Target, a YybH family protein from Flavobacteriaceae (possibly one domain of it): MNFINGNITRIVERYTTDAKLFPNDSEIIEGFYDISKHFTMPENVKIVSHKIFPSEIKVVNENAYAYGTYEGTTLTPEGEKISWKGKYVNVWRKENGEWKVYLEIWNSIPL

Starting nanobody: QVQLQESGGGLVQAGGSLRLSCAASGNVDIKLYMGWYRQAPGKEREFVAAILMFGYIGYADSVKGRFTISRDNAKNTVYLQMNSLKPEDTAVYYCASDFRKYWGQGTQVTVSS

Folding the sequences together gives this model.
């Protein structure tokens, strides 16, 4: 799912029904409703680039884990571009025969 | 109405550290956007750092590796940890919310040689 397109339904469909998100500086977000709300962007805020650089992806039975880095740019309503970078780990699980994200944590790269 | 109050500025020697705080009150959602900006005498206000929705964090190139933005959602407060300070960092530092719709009154940071 690409944040650039702003398709919330497709973003949330990447996650298992019981997924848990661990955002930077936030409480754990659980379940479809709260995850959908979390990914809802205010009007005129856009992610205009988003690159993901996986370092490792490993499958263990019906689970998998991956980690890597990401970078991107947000365009604010006033036209300011703010670039960011970070790192992530996620755990994937099959749900109805499809690989979906079960757990995901991310945070900025301290410099 | 939104009120932003910066604190933690002061005089410090080059190489030193300061921690700025920005306490937000009113109808503000610091999880969407909080930014730090600075303005040196005779210059335009410039971007320093921001923490955005999804927890994304951006820094100006001039402060990368030296400054760290963080937030405490329970206290409705955003911080700027400033390390390895240089005389070029001398400025009034402002926090901003709601994508720069609201601004604090600023806190002076002076870095001596």
């Amino acid at each position: 799912m690409n944040f650039i397109n702003g398709n919330i339904t497709r973003i949330v469909e990447r996650y298992t029904t019981d997924a848990k998100l661990f955002p930077n500086d936030s409480e754990i977000i659980e379940g479809f409703y709260d995850i959908s709300k979390h990914f809802t962007m205010p009007e005129n805020v856009k992610i205009v680039s988003h690159k993901i650089f996986p370092s490792e992806i490993k499958v263990v039975n019906e689970n998998a884990y991956a980690y890597g880095t990401y970078e991107g740019t947000t365009l604010t309503p006033e036209g300011e571009k703010i670039s960011w970078k970070g790192k992530y780990v996620n755990v994937w699980r099959k749900e109805n025969g499809e690989w979906k994200v079960y757990l995901e944590i991310w945070n900025s790269i301290p410099l | 109405q939104v009120q932003l109050q910066e604190s933690g500025g002061g005089l410090v020697q080059a190489g030193g550290s300061l921690r700025l705080s920005c306490a937000a009150s009113g109808n503000v959602d610091i999880k969407l956007y909080m930014g730090w900006y600075r303005q040196a005498p005779g210059k335009e206000r410039e971007f320093v750092a921001a923490i955005l929705m999804f927890g994304y964090i951006g820094y100006a190139d001039s402060v990368k590796g030296r400054f760290t933005i963080s937030r405490d959602n329970a206290k409705n407060t955003v911080y700027l940890q400033m390390n390895s300070l240089k005389p070029e960092d001398t400025a009034v530092y402002y926090c901003a919310s709601d994508f720069r719709k609201y601004w604090g009154q600023g806190t002076q940071v002076t870095v001596s040689s």

The site combined a largely hydrophobic surface, including target F39, M41, I47, Y70, I82, W84 and W106, with an acidic edge at E78 and E80. The nanobody's CDR2 supplied most of the contacts, while in CDR3, F99 lay against target V45, T76 and P77, and R100 paired with the two glutamates. Residues are numbered sequentially along each chain, without an antibody numbering scheme. All structures and effects on binding described here were computed, not measured.

Round 1 combined M53L and G58H in CDR2 and was predicted to be severely damaging. Binder M53 had rested on target M41 and P42, while G58 only grazed the strand from I82 to W84. A branched leucine or an added imidazole could have crowded the interface, but the variant could not be placed reliably, and the starting design was kept.

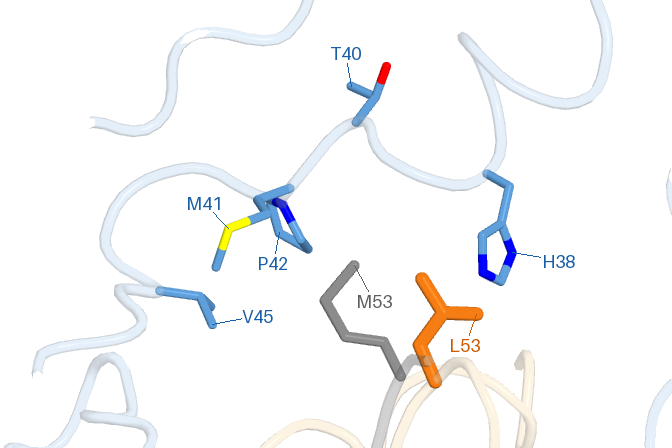
M53L laid onto the earlier design's pose near target M41 and P42, with the old side chain gray, the new one orange and target residues blue. In every panel, a dashed line is a polar contact in that particular model; a bond that most other predictions lack is treated as absent in the text.

Round 2 introduced F54R and G55I, and predicted affinity fell sharply. Binder F54 had nestled among target H38, F39, M41 and I47, and the G55 backbone had hydrogen-bonded to target N24. No dependable complex emerged. A charge in that nonpolar pocket and a branched residue in place of a flexible glycine were both plausible causes.

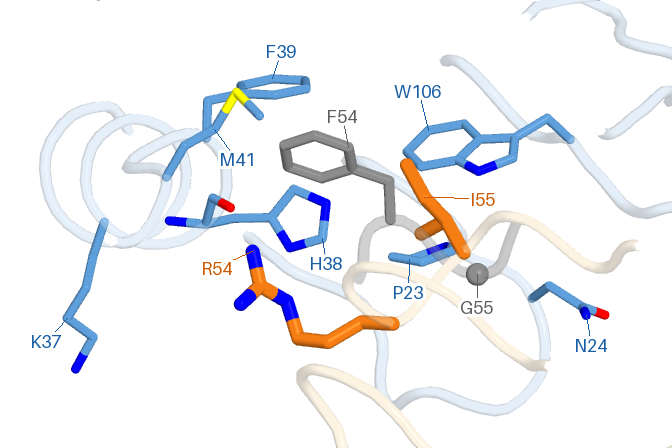
F54R and G55I laid onto the earlier design's pose, near target N24, H38, F39 and M41.

In round 3, G55A with I57P was predicted to be strongly deleterious. Binder I57 had leaned on target S108, and where the variant sat was uncertain. Proline removes a backbone NH and alanine restricts the angles open to glycine, so either could have distorted CDR2.

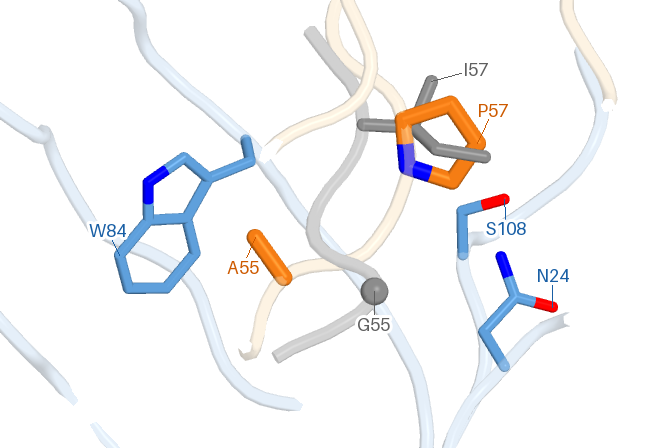
G55A and I57P laid onto the earlier design's pose, beside target N24, W84 and S108.

Round 4 tested G58D alone, and the modelled interaction became much weaker. The glycine's faint contacts with target I82, S83 and W84 gave way to no settled binding mode. A short carboxylate may have been hard to accommodate against this strand.

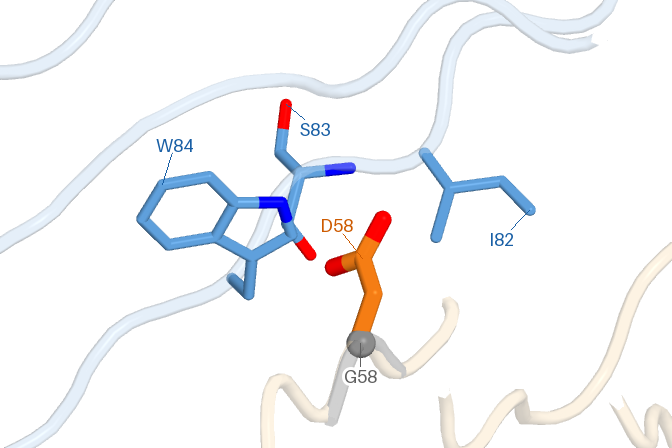
G58D laid onto the earlier design's pose, beside target I82, S83 and W84.

Round 5 paired F54W with Y59R and was predicted to be advantageous. Binder W54 kept the phenylalanine's packing and its backbone hydrogen bond to target W106, and added a bond to the backbone of target H38, as an indole NH can. Where Y59 had merely brushed target S83, R59 reached P110 and hydrogen-bonded to the I109 backbone. Either gain could have mattered, and both mutations were carried into the best design so far.

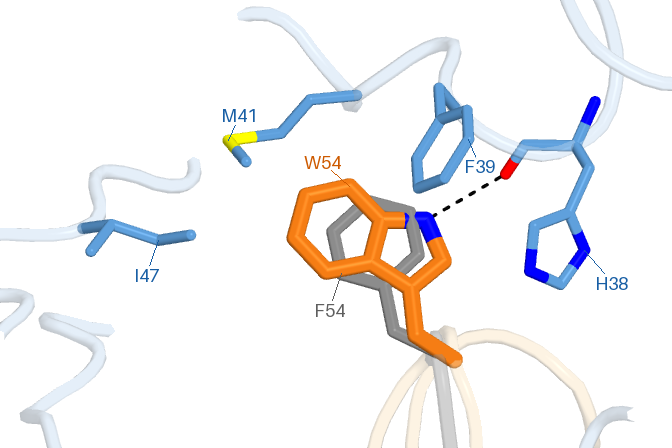
F54W among target H38, F39, M41 and I47.

G58R, made on that new design in round 6, caused a steep fall in predicted affinity. As with aspartate, replacing the glycine beside target I82 to W84 left no credible complex. In this setting the difficulty seemed to be room for a side chain rather than the sign of its charge.

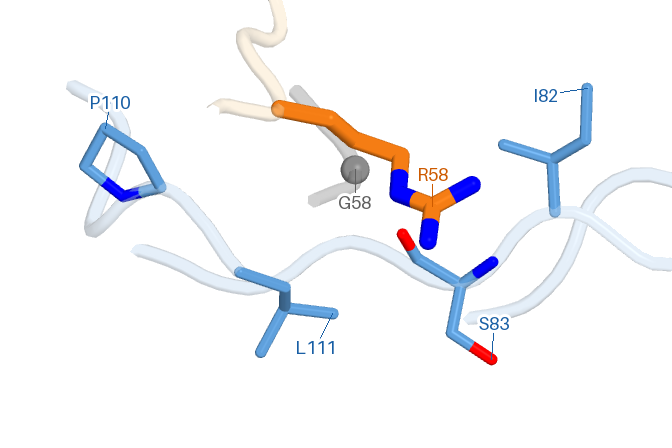
G58R near target I82, S83, P110 and L111.

Round 7 combined G55R and I57M and was predicted to be highly damaging. Binder G55 had been lightly touching target N24 and D25, and I57 still lay on S108. The variant's position was unresolved. Replacing G55 had again accompanied a large loss, though never as the only mutation.

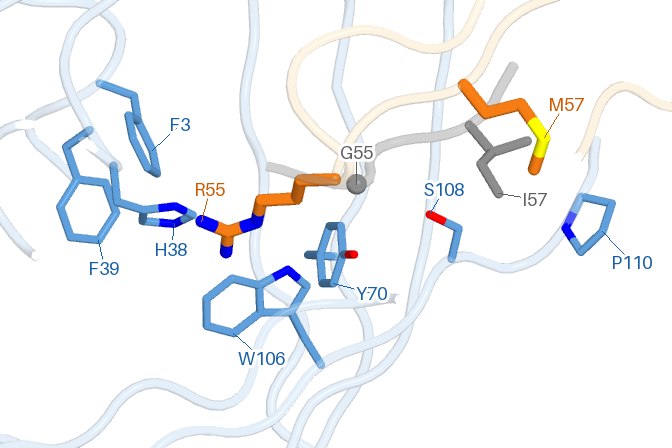
G55R and I57M near target H38, F39, W106 and S108.

In round 8, D29S in CDR1 and the reversion W54F made the modelled interaction far weaker, with no trustworthy placement. Binder D29 had no consistent target contact, and the reversion removed the group that bonded to the target H38 backbone. Yet F54 had served in the starting design, so the contacts did not explain so large a loss.

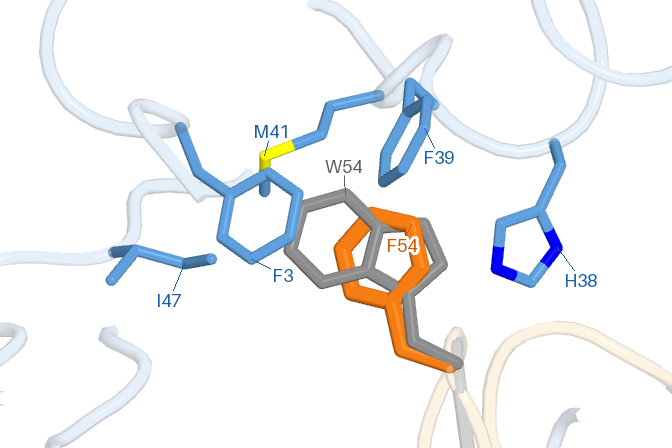
W54F among target F3, H38, F39, M41 and I47.

Round 9 brought in Y56H and R100K, and predicted affinity fell. Binder Y56 had lain against target Y70, W84 and W106. The smaller histidine hydrogen-bonded to Y70 and kept W84 but lost W106. Binder K100 preserved the salt bridge to target E80, with its packing shifted to E78. New backbone bonds from binder G55 and I57 to target S108 evidently did not compensate.

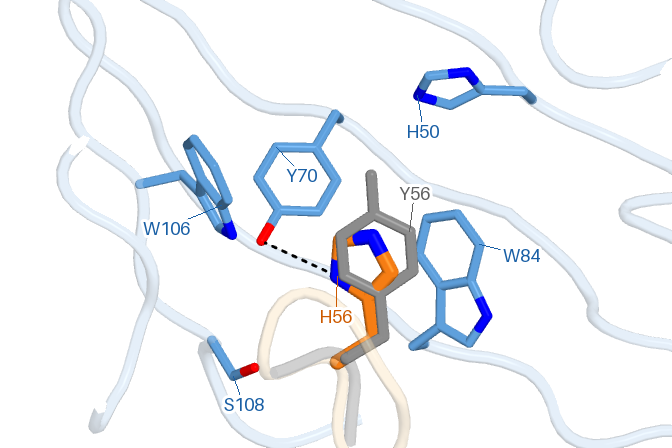
Y56H beside target Y70, W84, W106 and S108.

Round 10 isolated Y56H, which was again predicted to be deleterious. The histidine made the same trade, gaining a bond to target Y70 and losing W106, while the binder I57 backbone bonded to target S108. This mutation was therefore enough to cause a loss without R100K.

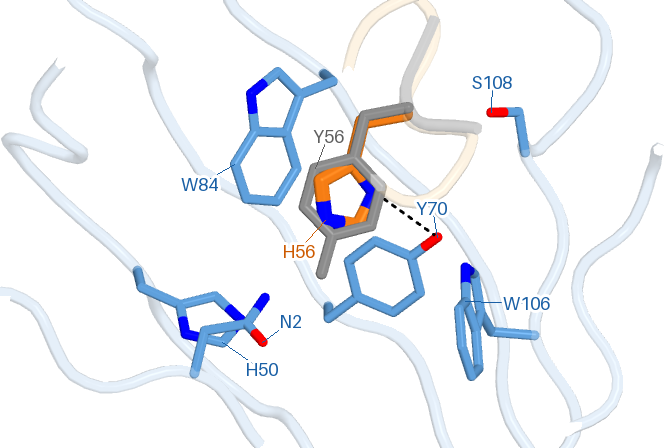
Y56H with target H50, Y70, W84 and W106.

In round 11, I51G with Y56R was predicted to be neutral. Binder I51 gave up only a marginal contact with target D25. Like histidine, R56 bonded to target Y70 and lay on Y70 and W84 without reaching W106, so that lost contact was not always costly. Binder F47 replaced A50 against target I82, and R100 added packing on target E78. The best design so far was unchanged.

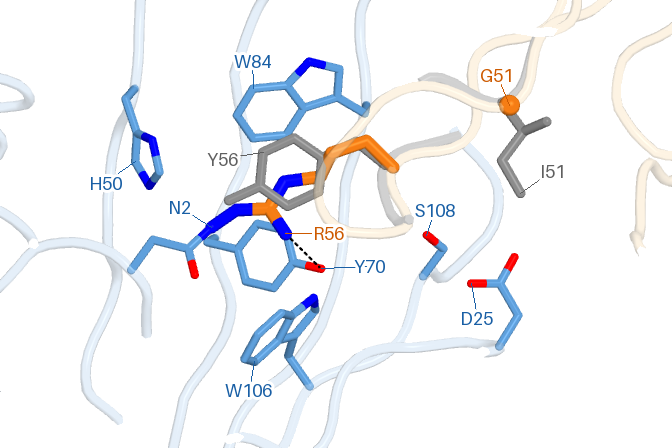
I51G and Y56R with target D25, Y70, W84 and W106.

Round 12 tried I57D and R100S, and predicted affinity dropped greatly. The pair put a charge where isoleucine had packed on target S108 and removed the arginine that formed a salt bridge with target E80. Both were plausible liabilities, but no reliable complex was available to tell them apart.

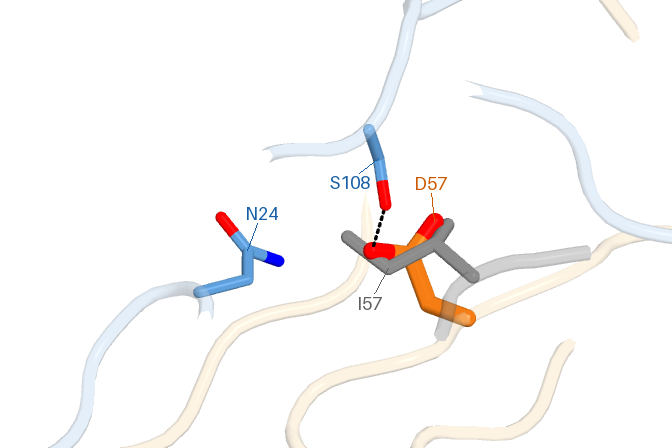
I57D near target N24 and S108.

Round 13 united Y56H and G58R, and the modelled interaction became stronger. Binder H56 bonded to target Y70 and packed on Y70, W84 and S108, while R58 hydrogen-bonded to the target S83 backbone. Binder L52 and W54 gained contact with target W84, and M53 with T74, whereas Y37 left target E80 and A50 left I82.

Each mutation alone had been predicted to harm this same parent, so the benefit belonged to the pair. Perhaps the smaller ring at 56 let CDR2 settle into a position with room for the arginine. Both were carried forward.

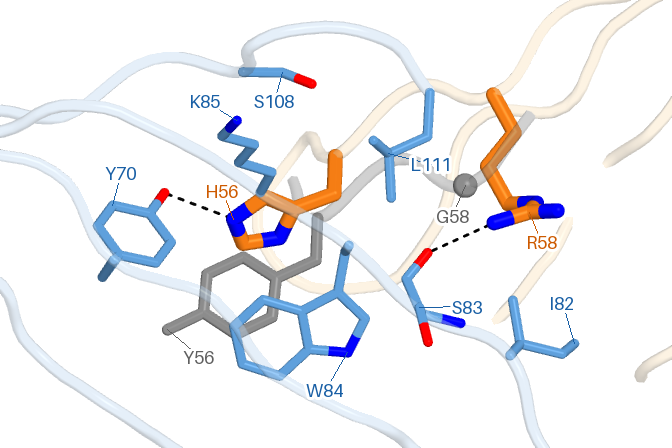
Y56H and G58R with target Y70, I82, S83, W84 and S108.

W54H and H56F, in round 14, were predicted to be very damaging, leaving no well-defined complex. Binder W54 had by then spanned target F3, H38, F39, M41, I47 and W84, more surface than a histidine was likely to cover. Phenylalanine at 56 also could not hydrogen-bond to target Y70, so either change might have been responsible.

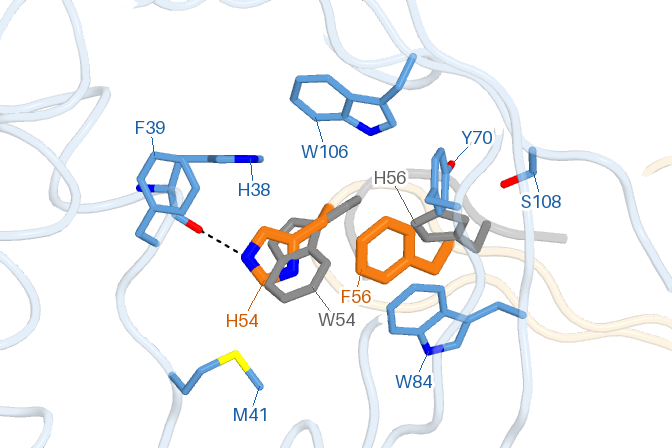
W54H and H56F with target H38, F39, M41, Y70 and W84.

With M53L and F99L in round 15, predicted affinity declined. Binder residue 53 moved from target T74 to M41 and P42, while L32 shifted from target P42 to V45. In CDR3, L99 kept target T76 and I82 but lost V45 and P77, which the broader phenyl ring had covered. That reduced coverage may have contributed, although neither mutation was tested alone.

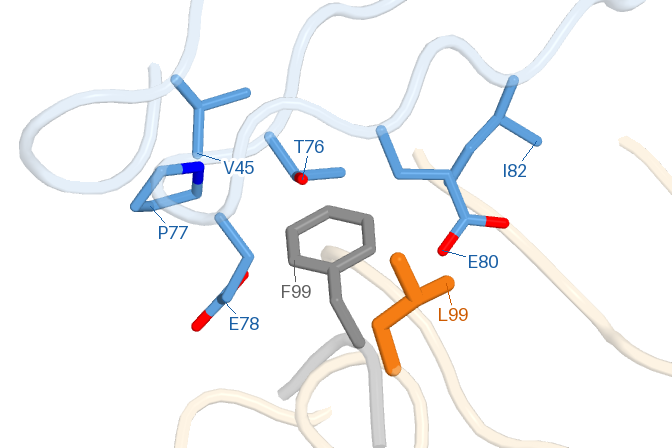
F99L beside target V45, T76, P77 and I82.

Round 16 made the single mutation L52V, which was predicted to be beneficial. Valine retained the leucine's contacts with target I82 and W84. Around it, binder M53 gained target I47 and W84, and L32 gained M41, although W54 lost W84 and R59 lost P110. The shorter side chain apparently let its neighbors pack more closely, and V52 joined the best design so far.

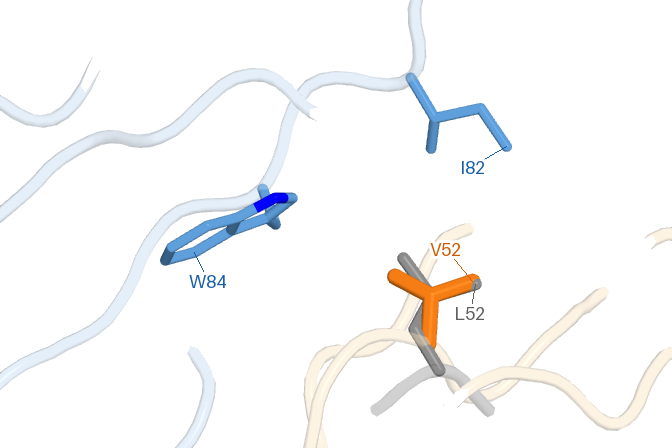
L52V against target I82 and W84.

In round 17, M53H weakened the modelled interaction. Methionine had lain on target I47, T74 and W84. Histidine hydrogen-bonded to T74, kept W84 and reached M41, but lost I47, and binder V52 came away from target I82 and W84. A rigid polar ring seemed to suit this hydrophobic patch less well than a flexible chain, despite the added bond.

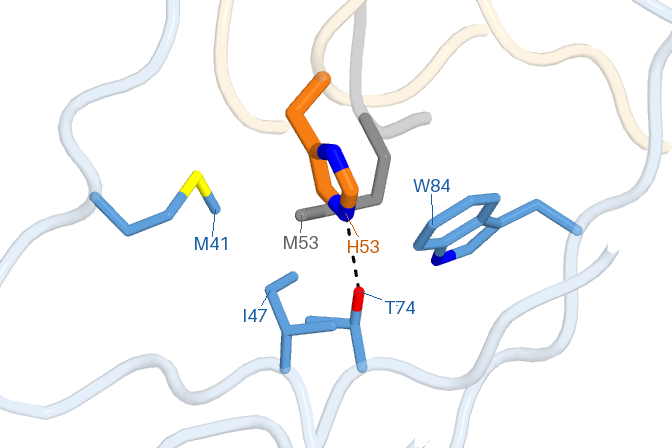
M53H among target M41, I47, T74 and W84.

Round 18 tested V52R, and predicted affinity fell drastically. The valine had fitted against target I82 and W84, and the variant had no convincing placement. A long, charged side chain was probably a poor match for that compact nonpolar space.

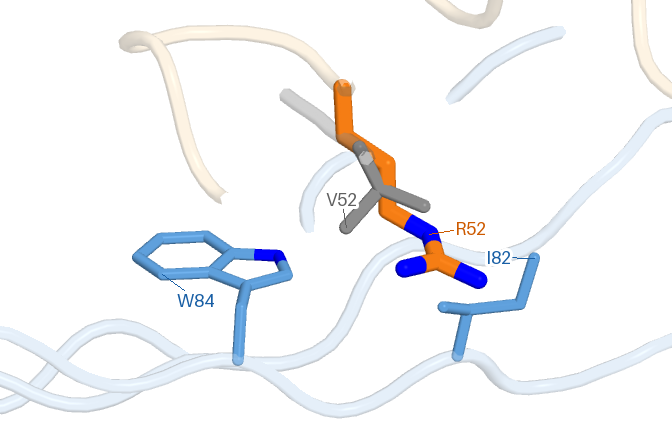
V52R beside target I82 and W84.

The best design overall came from round 16. It carried L52V, F54W, Y56H, G58R and Y59R, and its confidently modelled interaction was predicted to be far stronger than that of the starting nanobody.

Final nanobody: QVQLQESGGGLVQAGGSLRLSCAASGNVDIKLYMGWYRQAPGKEREFVAAIVMWGHIRRADSVKGRFTISRDNAKNTVYLQMNSLKPEDTAVYYCASDFRKYWGQGTQVTVSS

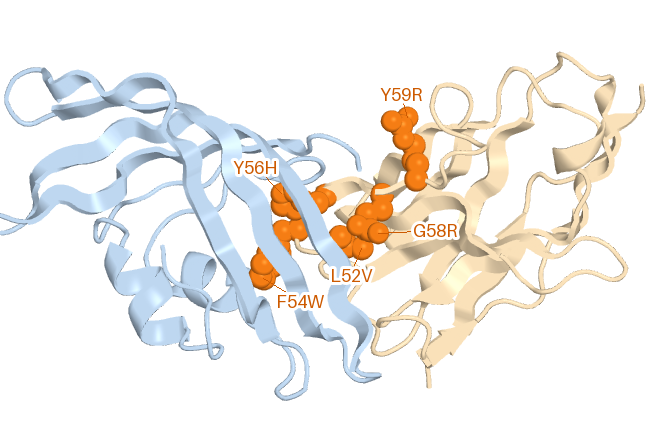
The whole final complex, with the target pale blue, the binder pale orange and the side chains that differ from the start as orange spheres.

The predictions favored a binder whose CDR2 fitted closely onto the target's hydrophobic surface. That meant a small aliphatic residue at 52 against target I82 and W84, a flexible methionine at 53 against I47, T74 and W84, and a large aromatic at 54 in the pocket around H38, F39 and M41. Histidine at 56 and arginine at 58, bonding to target Y70 and the S83 backbone, were favored only together. Binder I57 and R59 secured the target's C-terminal stretch, largely through backbone hydrogen bonds, while in CDR3 F99 covered target V45, T76, P77 and I82, and a positive charge at 100 met E78 and E80.

The predictions argued against arginine at 52, histidine at 53 and replacing G58 on its own. Less certainly, because these changes came in pairs, they also disfavored replacing G55 or I57, putting a charged or smaller residue at 54, shrinking F99 and removing the charge at 100.